# Mutating an antibody Fv against spore-associated protein A

The target is spore-associated protein A from Streptomycetaceae, possibly a single domain of it: MNGTYNGSCGAGYSEIDSLDISGYGRTFLTWNKSNGYNCVVTQKYGANDGPVALYYMTAWIQRTADGFEEEDKNLYRHYAGPVYANGRATCINWGGYVDDAPTGAYQFRSHCG

The starting Fv, with its heavy (H:) and light (L:) chains each numbered sequentially, is: VH: EVQLVESGGGLVQPKGSLKLSCAASGFPFRHEYMNWVRQAPGKGLEWVARINPLSMGYVTYYADSVKDRFTISRDDSQSMLYLQMNNLKTEDTAMYYCVRGYPGYWGQGTSVTVSS VL: DIQMTQSPASLSASVGETVTITCRASGNIDNRLAWFQQKQGKSPQLLVYNANKLADGVPSRFSGSGSGTQYSLKINSLQPEDFGSYYCQHSYSLPYTFGGGTKLEIK

Here is the predicted structure of the unmutated complex.
Amino acid sequence: MNGTYNGSCGAGYSEIDSLDISGYGRTFLTWNKSNGYNCVVTQKYGANDGPVALYYMTAWIQRTADGFEEEDKNLYRHYAGPVYANGRATCINWGGYVDDAPTGAYQFRSHCG
Amino acid sequence: EVQLVESGGGLVQPKGSLKLSCAASGFPFRHEYMNWVRQAPGKGLEWVARINPLSMGYVTYYADSVKDRFTISRDDSQSMLYLQMNNLKTEDTAMYYCVRGYPGYWGQGTSVTVSS
Amino acid sequence: DIQMTQSPASLSASVGETVTITCRASGNIDNRLAWFQQKQGKSPQLLVYNANKLADGVPSRFSGSGSGTQYSLKINSLQPEDFGSYYCQHSYSLPYTFGGGTKLEIK
């Protein structure tokens, strides 16, 4: 089970990476060429993505050059985010979480450009 | 209601050690980054350390003034935040506050005095 | 590191007056700025976050403004309970840093 990006980052944002959250969900990294922004959305998938169940979920992004960060965290049915950071000429840290996964899924010093 | 209750402060000699605790309640502690902030008597505020939640890999950060001497840690099952302070110096004398996230909710503080 | 320059360091005012405290950041902090009030013997209490958002329970006579590197806290119609110390803090990047504080005293 691997989930498919739902488009919540909006027009102009295309998926460039994703990470599985221990089978509970998937966090997606997107990029907008025209404005240089990255965006993260974290989604449940499969049996965890039911219409009724609320899960504590996060999506987060951090710029390595200056430490700017943005996070969305709450009880959600389907997805957390979108959260955005200008990623031009910098590496980013990013990731997400879906309760009750044993750990979050994240990547540091990635997508430097 | 959010509550943060610090404990473990006291009088300690230079080069000594002390471990501060913060009992947290009223919010999903396991999902919050947590901080220690200190205030020397009659002085302003200084950020000391941060520990990220599980969702961000439990990464820790320290102010240069305490790096390699202090260790921040957490126990999510008991909703506890800790600060292990080693090789204490007189300039570490301060009220130490447990702070939830940012801009944060602050505890009432625990006093640390480092004096011969 | 981003440094916060807060002014004035002290301020005397009468009940009913309007005062403004300012913070300047040494680099852009993108509205990641908070204002705290600290009364003598107490811990700091959040007044404003994200530059202009009032924390729960804070009277509307408090307001925050600014962008980029320049930020202000305005207190309209001062009340007796407003006297104390005020601090700004940025959370744009680590380390978090505080302004030097403003002591607001009754004239």

All the structures and effects below come from a structural model, so they are plausible predictions that no measurement has confirmed.

## 1. H:L54F/H:S55L

Both mutations enlarge side chains in CDR-H2. H:L54 rests against the target's Y97 and T103 (target residues carry no prefix), while H:S55 touches Y97 and makes a backbone hydrogen bond to W60.

This candidate is predicted to bind worse than the starting Fv, which remains the template for further mutations. The model cannot place it reliably, so its contacts are unknown. The added bulk may crowd the surface around Y97, though either mutation could be responsible.

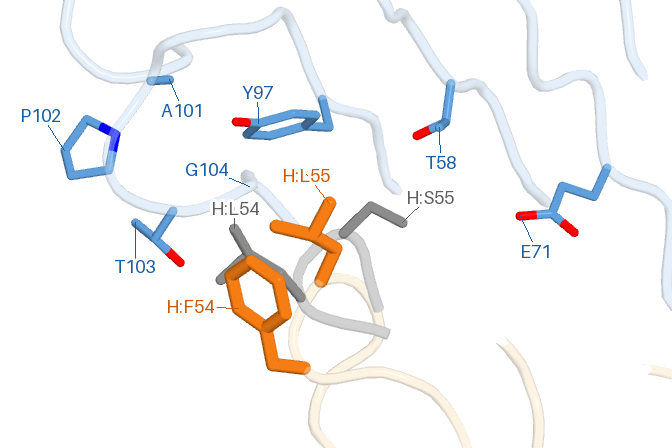
H:L54F/H:S55L near Y97 and T103, with old side chains in gray, new ones in orange and target residues in blue. Each close-up shows one of several predicted models, with close polar atoms joined by dashes; the discussion ignores those that don't recur across predictions.

## 2. H:S55L

Here H:L54 stays, and only the small, polar serine beside Y97 and W60 becomes leucine.

The single mutation is also predicted to weaken binding, again without a dependable pose. Leucine at this position is therefore enough to do harm. A backbone hydrogen bond requires the loop to approach closely, which probably leaves little room for a large, branched side chain.

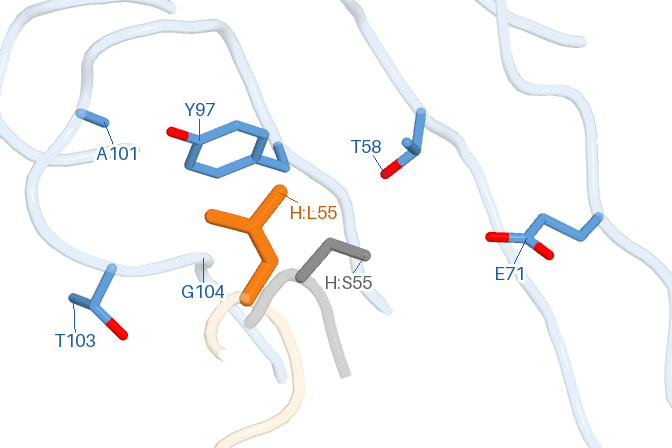
H:S55L laid onto the template's pose, near T58, E71 and Y97.

## 3. L:R32Y/L:S93M

In the light chain, L:R32 of CDR-L1 lies against F68, and L:S93 of CDR-L3 touches G67. The mutations replace a charged residue with an aromatic one and a short, polar residue with a long, hydrophobic one.

The pair comes out behind in the prediction, and no trustworthy complex emerges. Losing a positive charge near the acidic D66, E69 and E70 could be costly, or methionine could fit poorly, but this candidate cannot separate the two effects.

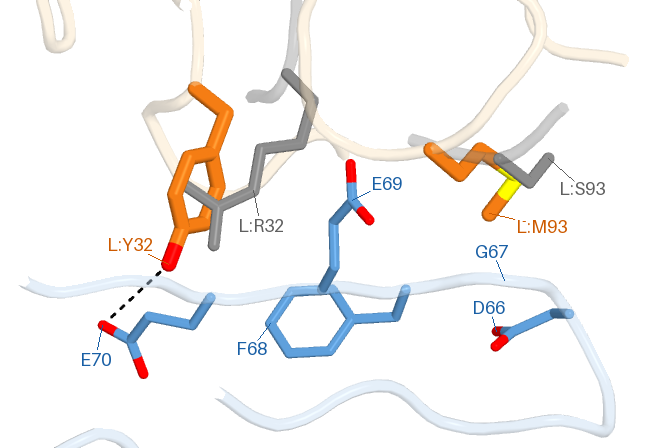
L:R32Y/L:S93M beside the target stretch from D66 to E70.

## 4. L:Y92L

L:Y92 in CDR-L3 hydrogen-bonds to R63, leans on F68 and forms a main-chain hydrogen bond with the backbone of F68.

With leucine there, the Fv is expected to be a weaker binder, so the template is unchanged. The new binding geometry is uncertain. Leucine is hydrophobic but has neither a hydroxyl to offer R63 nor a flat ring to lay against F68, which may explain the loss.

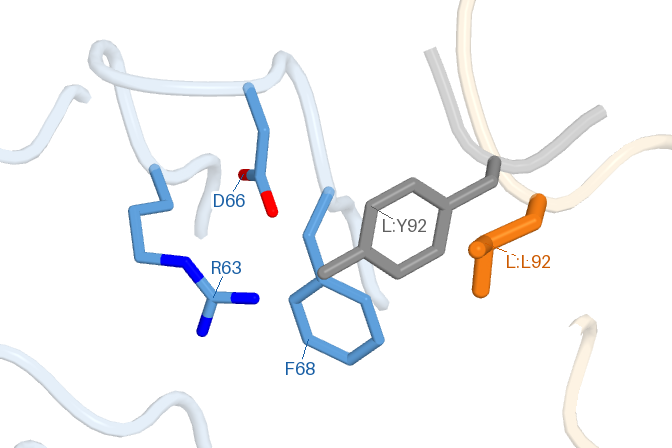
L:Y92L with the target's R63, D66 and F68.

## 5. H:G57Q/L:S93N

This candidate introduces an amide side chain in each chain. H:G57 in CDR-H2 only grazes Y106, and L:S93 sits against G67.

It is predicted to bind more weakly than the template and has no reliable pose to inspect. Glutamine may disturb a turn that depends on glycine, or asparagine may be awkward beside G67. Neither mutation is carried forward.

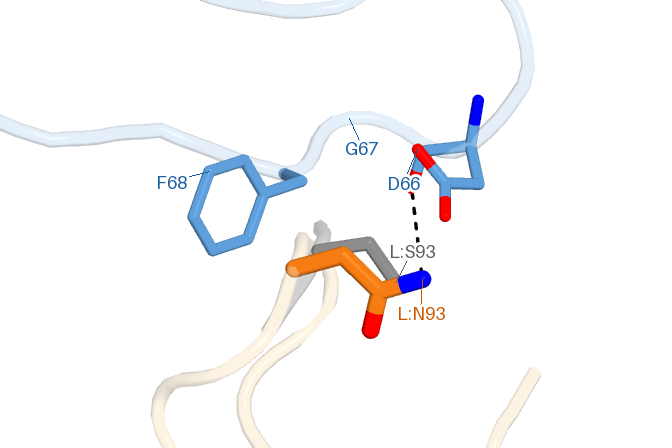
The L:S93N mutation next to D66, G67 and F68.

## 6. H:G57S

The same glycine, with its marginal contact to Y106, now becomes serine without any accompanying mutation.

Even this modest addition comes out behind in the prediction, and the model again fails to settle on a complex. Glycine can adopt backbone angles that strain other residues, so CDR-H2 may need it for shape. A simple lack of space would also fit both the serine and glutamine results.

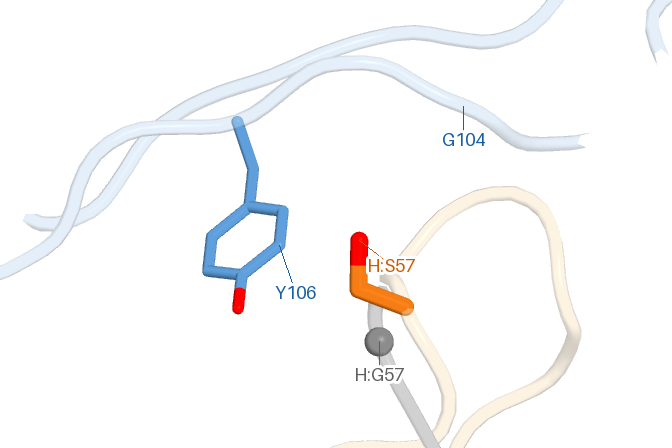
H:G57S near the target's G104 and Y106.

## 7. H:P53S

H:P53 makes no lasting contact with the target. It sits in CDR-H2 just before the residues that meet Y97 and W60.

Replacing it with serine is predicted to strengthen binding greatly, and this candidate becomes the template. Serine has no persistent contact either, so direct interactions do not explain the result. Proline restricts the backbone and lacks an amide hydrogen, and removing it may let the neighboring residues settle more comfortably against the target.

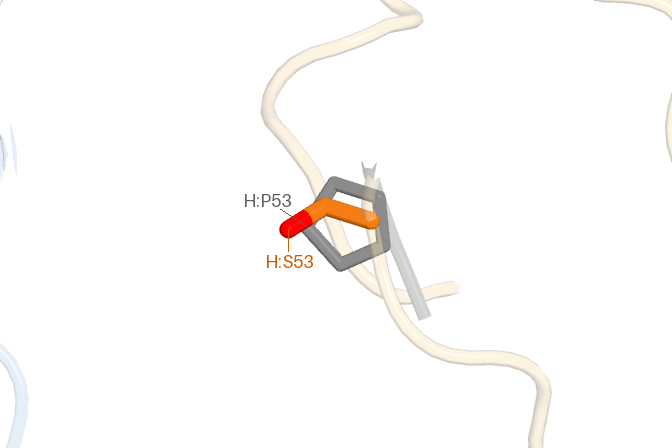
H:P53S, with no target residue close enough to be drawn.

## 8. H:N52T

H:N52, immediately before the new serine, has no consistent partner on the target in this template. Threonine keeps the position polar but branches closer to the backbone.

The candidate is predicted to bind far worse and is set aside. Threonine makes no steady contact, and although H:R30 gains a salt bridge to D100, the contacts do not account for the drop. In this sequence context, the mutation may unsettle the shape of the loop.

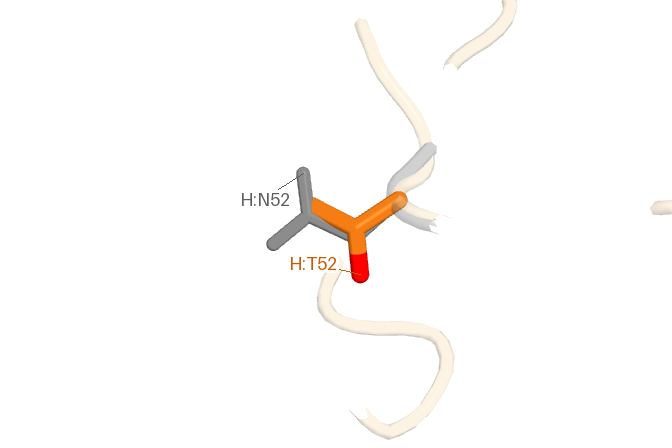
H:N52T, with no target residue within drawing distance.

## 9. H:Y33S

H:Y33 in CDR-H1 brushes the charged group of E69, E71 and K73. Serine removes its ring and keeps a hydroxyl on a much shorter side chain.

This Fv is predicted to bind more tightly, so H:Y33S joins H:P53S in the template. The serine has no stable target contact. Elsewhere, H:M56 now touches E69, while L:R32 loses a salt bridge it had formed with E70. Perhaps the bulky ring was obstructing a charged surface while contributing little, and its removal lets the Fv shift.

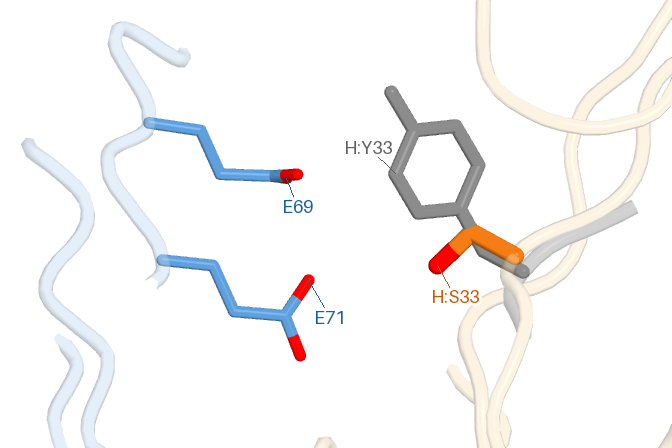
H:Y33S with the target's E69 and E71.

## 10. H:V59A

H:V59, toward the end of CDR-H2, makes a hydrophobic contact with F108. Alanine trims it to a methyl group.

The smaller residue comes out ahead in the prediction and is kept. Alanine still reaches F108, H:N52 gains a hydrogen bond to Q62, and H:M56 also comes against Q62. The salt bridge between L:R32 and E70 returns. A reasonable reading is that alanine preserves the nonpolar contact while allowing the rest of the loop to move closer.

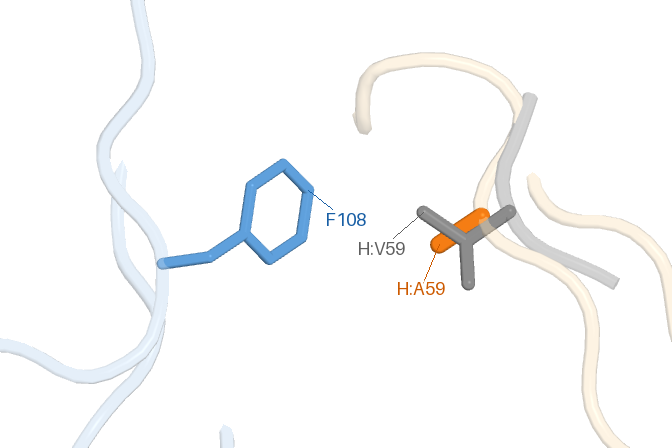
H:V59A beside the target's F108.

## 11. H:H31F/H:M56G

H:H31 in CDR-H1 nestles against Y56 and Y97 and has a backbone hydrogen bond to K73. H:M56 in CDR-H2 stretches across W60, Q62 and E69.

Together, the mutations are predicted to weaken binding severely, and the template stands. No credible pose remains. Glycine removes the whole side chain that covered W60 and may loosen the loop, while phenylalanine replaces histidine's polar ring with a larger, nonpolar one. Either could contribute, and neither is tested alone.

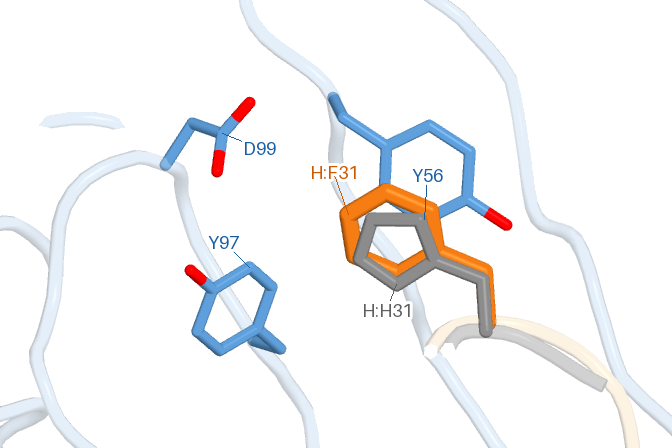
The H:H31F mutation near Y56, Y97 and D99.

## 12. H:E32N/L:S93I

H:E32 in CDR-H1 forms a salt bridge with K73, and in the current template L:S93 touches D66.

The double mutant is expected to be a much weaker binder and is dropped. Asparagine holds K73 with only a hydrogen bond, while isoleucine contacts D66 and F68. H:N52 loses its hydrogen bonds to Q62 and E69, and H:M56 parts from Q62. Giving up the charge pair is a plausible cause, but isoleucine could also be pushing the Fv out of position.

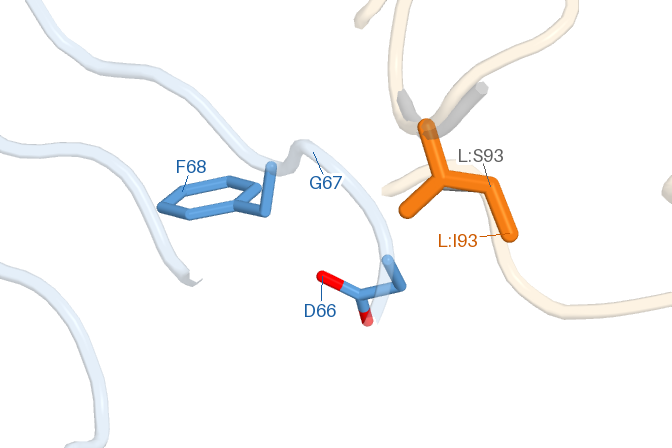
The L:S93I mutation alongside D66, G67 and F68.

## 13. L:R32V

In this template, L:R32 lies along F68, hydrogen-bonds to the backbone of E69 and forms a salt bridge with E70.

Valine comes out far behind in the prediction, so arginine stays. The short side chain makes no lasting target contact, and across the interface H:N52 lets go of Q62 and E69 while H:M56 loses Q62. Arginine probably suits this site because its long stem can cover an aromatic ring while its charged tip reaches an acid, which may help orient the whole Fv.

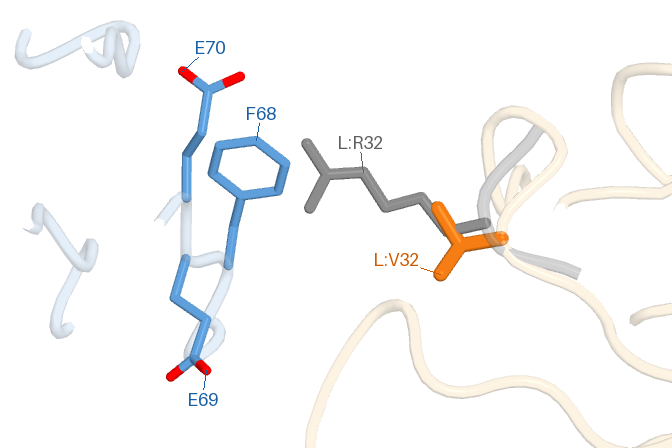
L:R32V with the target's F68, E69 and E70.

## 14. H:N52T/H:G104P

H:N52 now hydrogen-bonds to Q62 and E69, whereas H:G104 in CDR-H3 has no regular contact with the target.

The pair is predicted to bind better, and both mutations enter the template. Neither new residue has a steady target contact, and H:M56 no longer touches Q62, so the contacts leave the improvement unexplained. Proline might stiffen CDR-H3 in a useful shape. H:N52T alone fared far worse in candidate 8, but that template lacked H:Y33S and H:V59A. Threonine's effect may depend on its surroundings, so the credit cannot go to proline alone.

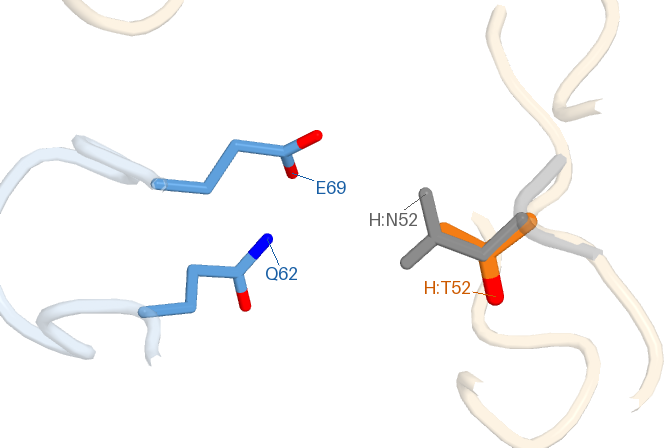
The H:N52T mutation with the target's Q62 and E69.

## 15. L:Y96F

L:Y96 in CDR-L3 makes only glancing contact with E69. Phenylalanine keeps the ring and removes just the hydroxyl.

This candidate is predicted to bind more weakly, and tyrosine is retained. Phenylalanine has no consistent contact with the target. The hydroxyl may provide a polar environment for E69 or support nearby binder residues, although so faint a contact is thin evidence.

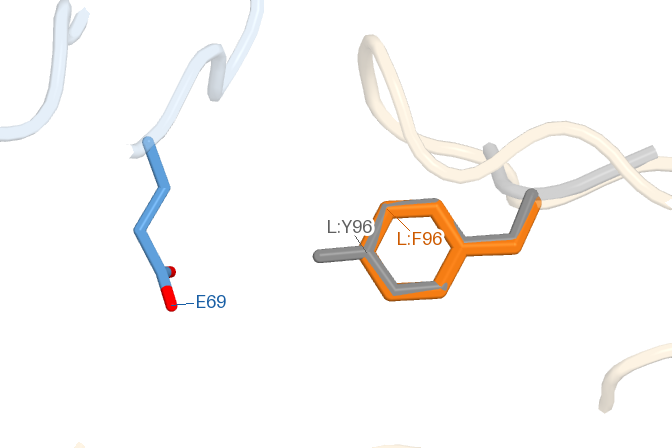
L:Y96F near the target's E69.

## The resulting design and what the target wants

The best design overall is candidate 14, which carries H:Y33S/H:N52T/H:P53S/H:V59A/H:G104P and an unchanged light chain. Its interface is modeled with confidence, and it is predicted to bind far better than the starting Fv.

Its sequence is: VH: EVQLVESGGGLVQPKGSLKLSCAASGFPFRHESMNWVRQAPGKGLEWVARITSLSMGYATYYADSVKDRFTISRDDSQSMLYLQMNNLKTEDTAMYYCVRGYPPYWGQGTSVTVSS VL: DIQMTQSPASLSASVGETVTITCRASGNIDNRLAWFQQKQGKSPQLLVYNANKLADGVPSRFSGSGSGTQYSLKINSLQPEDFGSYYCQHSYSLPYTFGGGTKLEIK

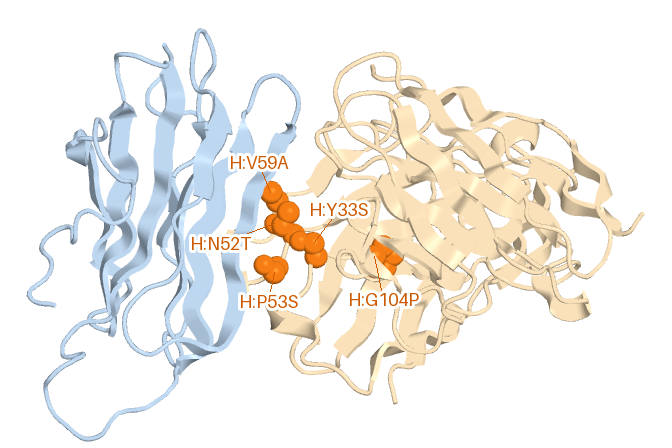
The whole final complex, with the target in pale blue, the binder in pale orange and side chains that differ from the start as orange spheres.

The predictions favor a binder that covers the aromatic residues on the target's strands and complements the charges beside them. In CDR-H2, that means hydrophobic side chains at H:L54 for Y97 and H:M56 for W60, with a small nonpolar H:A59 for F108. Small, polar H:S55 fits against Y97, hydrogen-bonds to T58 and keeps its backbone bond to W60. The ring of H:H31 meets Y56 while its backbone bonds to K73, and the framework residue H:Y61 hydrogen-bonds to Q62.

The favored charge pattern pairs acidic H:E32 with K73, basic H:R50 with E69, and long, basic L:R32 with E70. L:R32 also shares F68 with the aromatic L:Y92, which hydrogen-bonds to R63. At the edge, L:S93 touches D66 and L:L94 bonds to it backbone to backbone. Single mutations support the choices at H:S55, H:A59, L:R32 and L:Y92, while the other contact residues rest on modeled geometry or paired mutations.

The predictions argue against adding bulk at H:S55 or H:G57, putting aliphatic residues at L:R32 or L:Y92, and removing the hydroxyl of L:Y96. They favor keeping those residues and adjusting their surroundings, with smaller side chains at H:33 and H:59 and serine in place of proline at H:53, probably because these changes help the existing contact residues sit better on the target.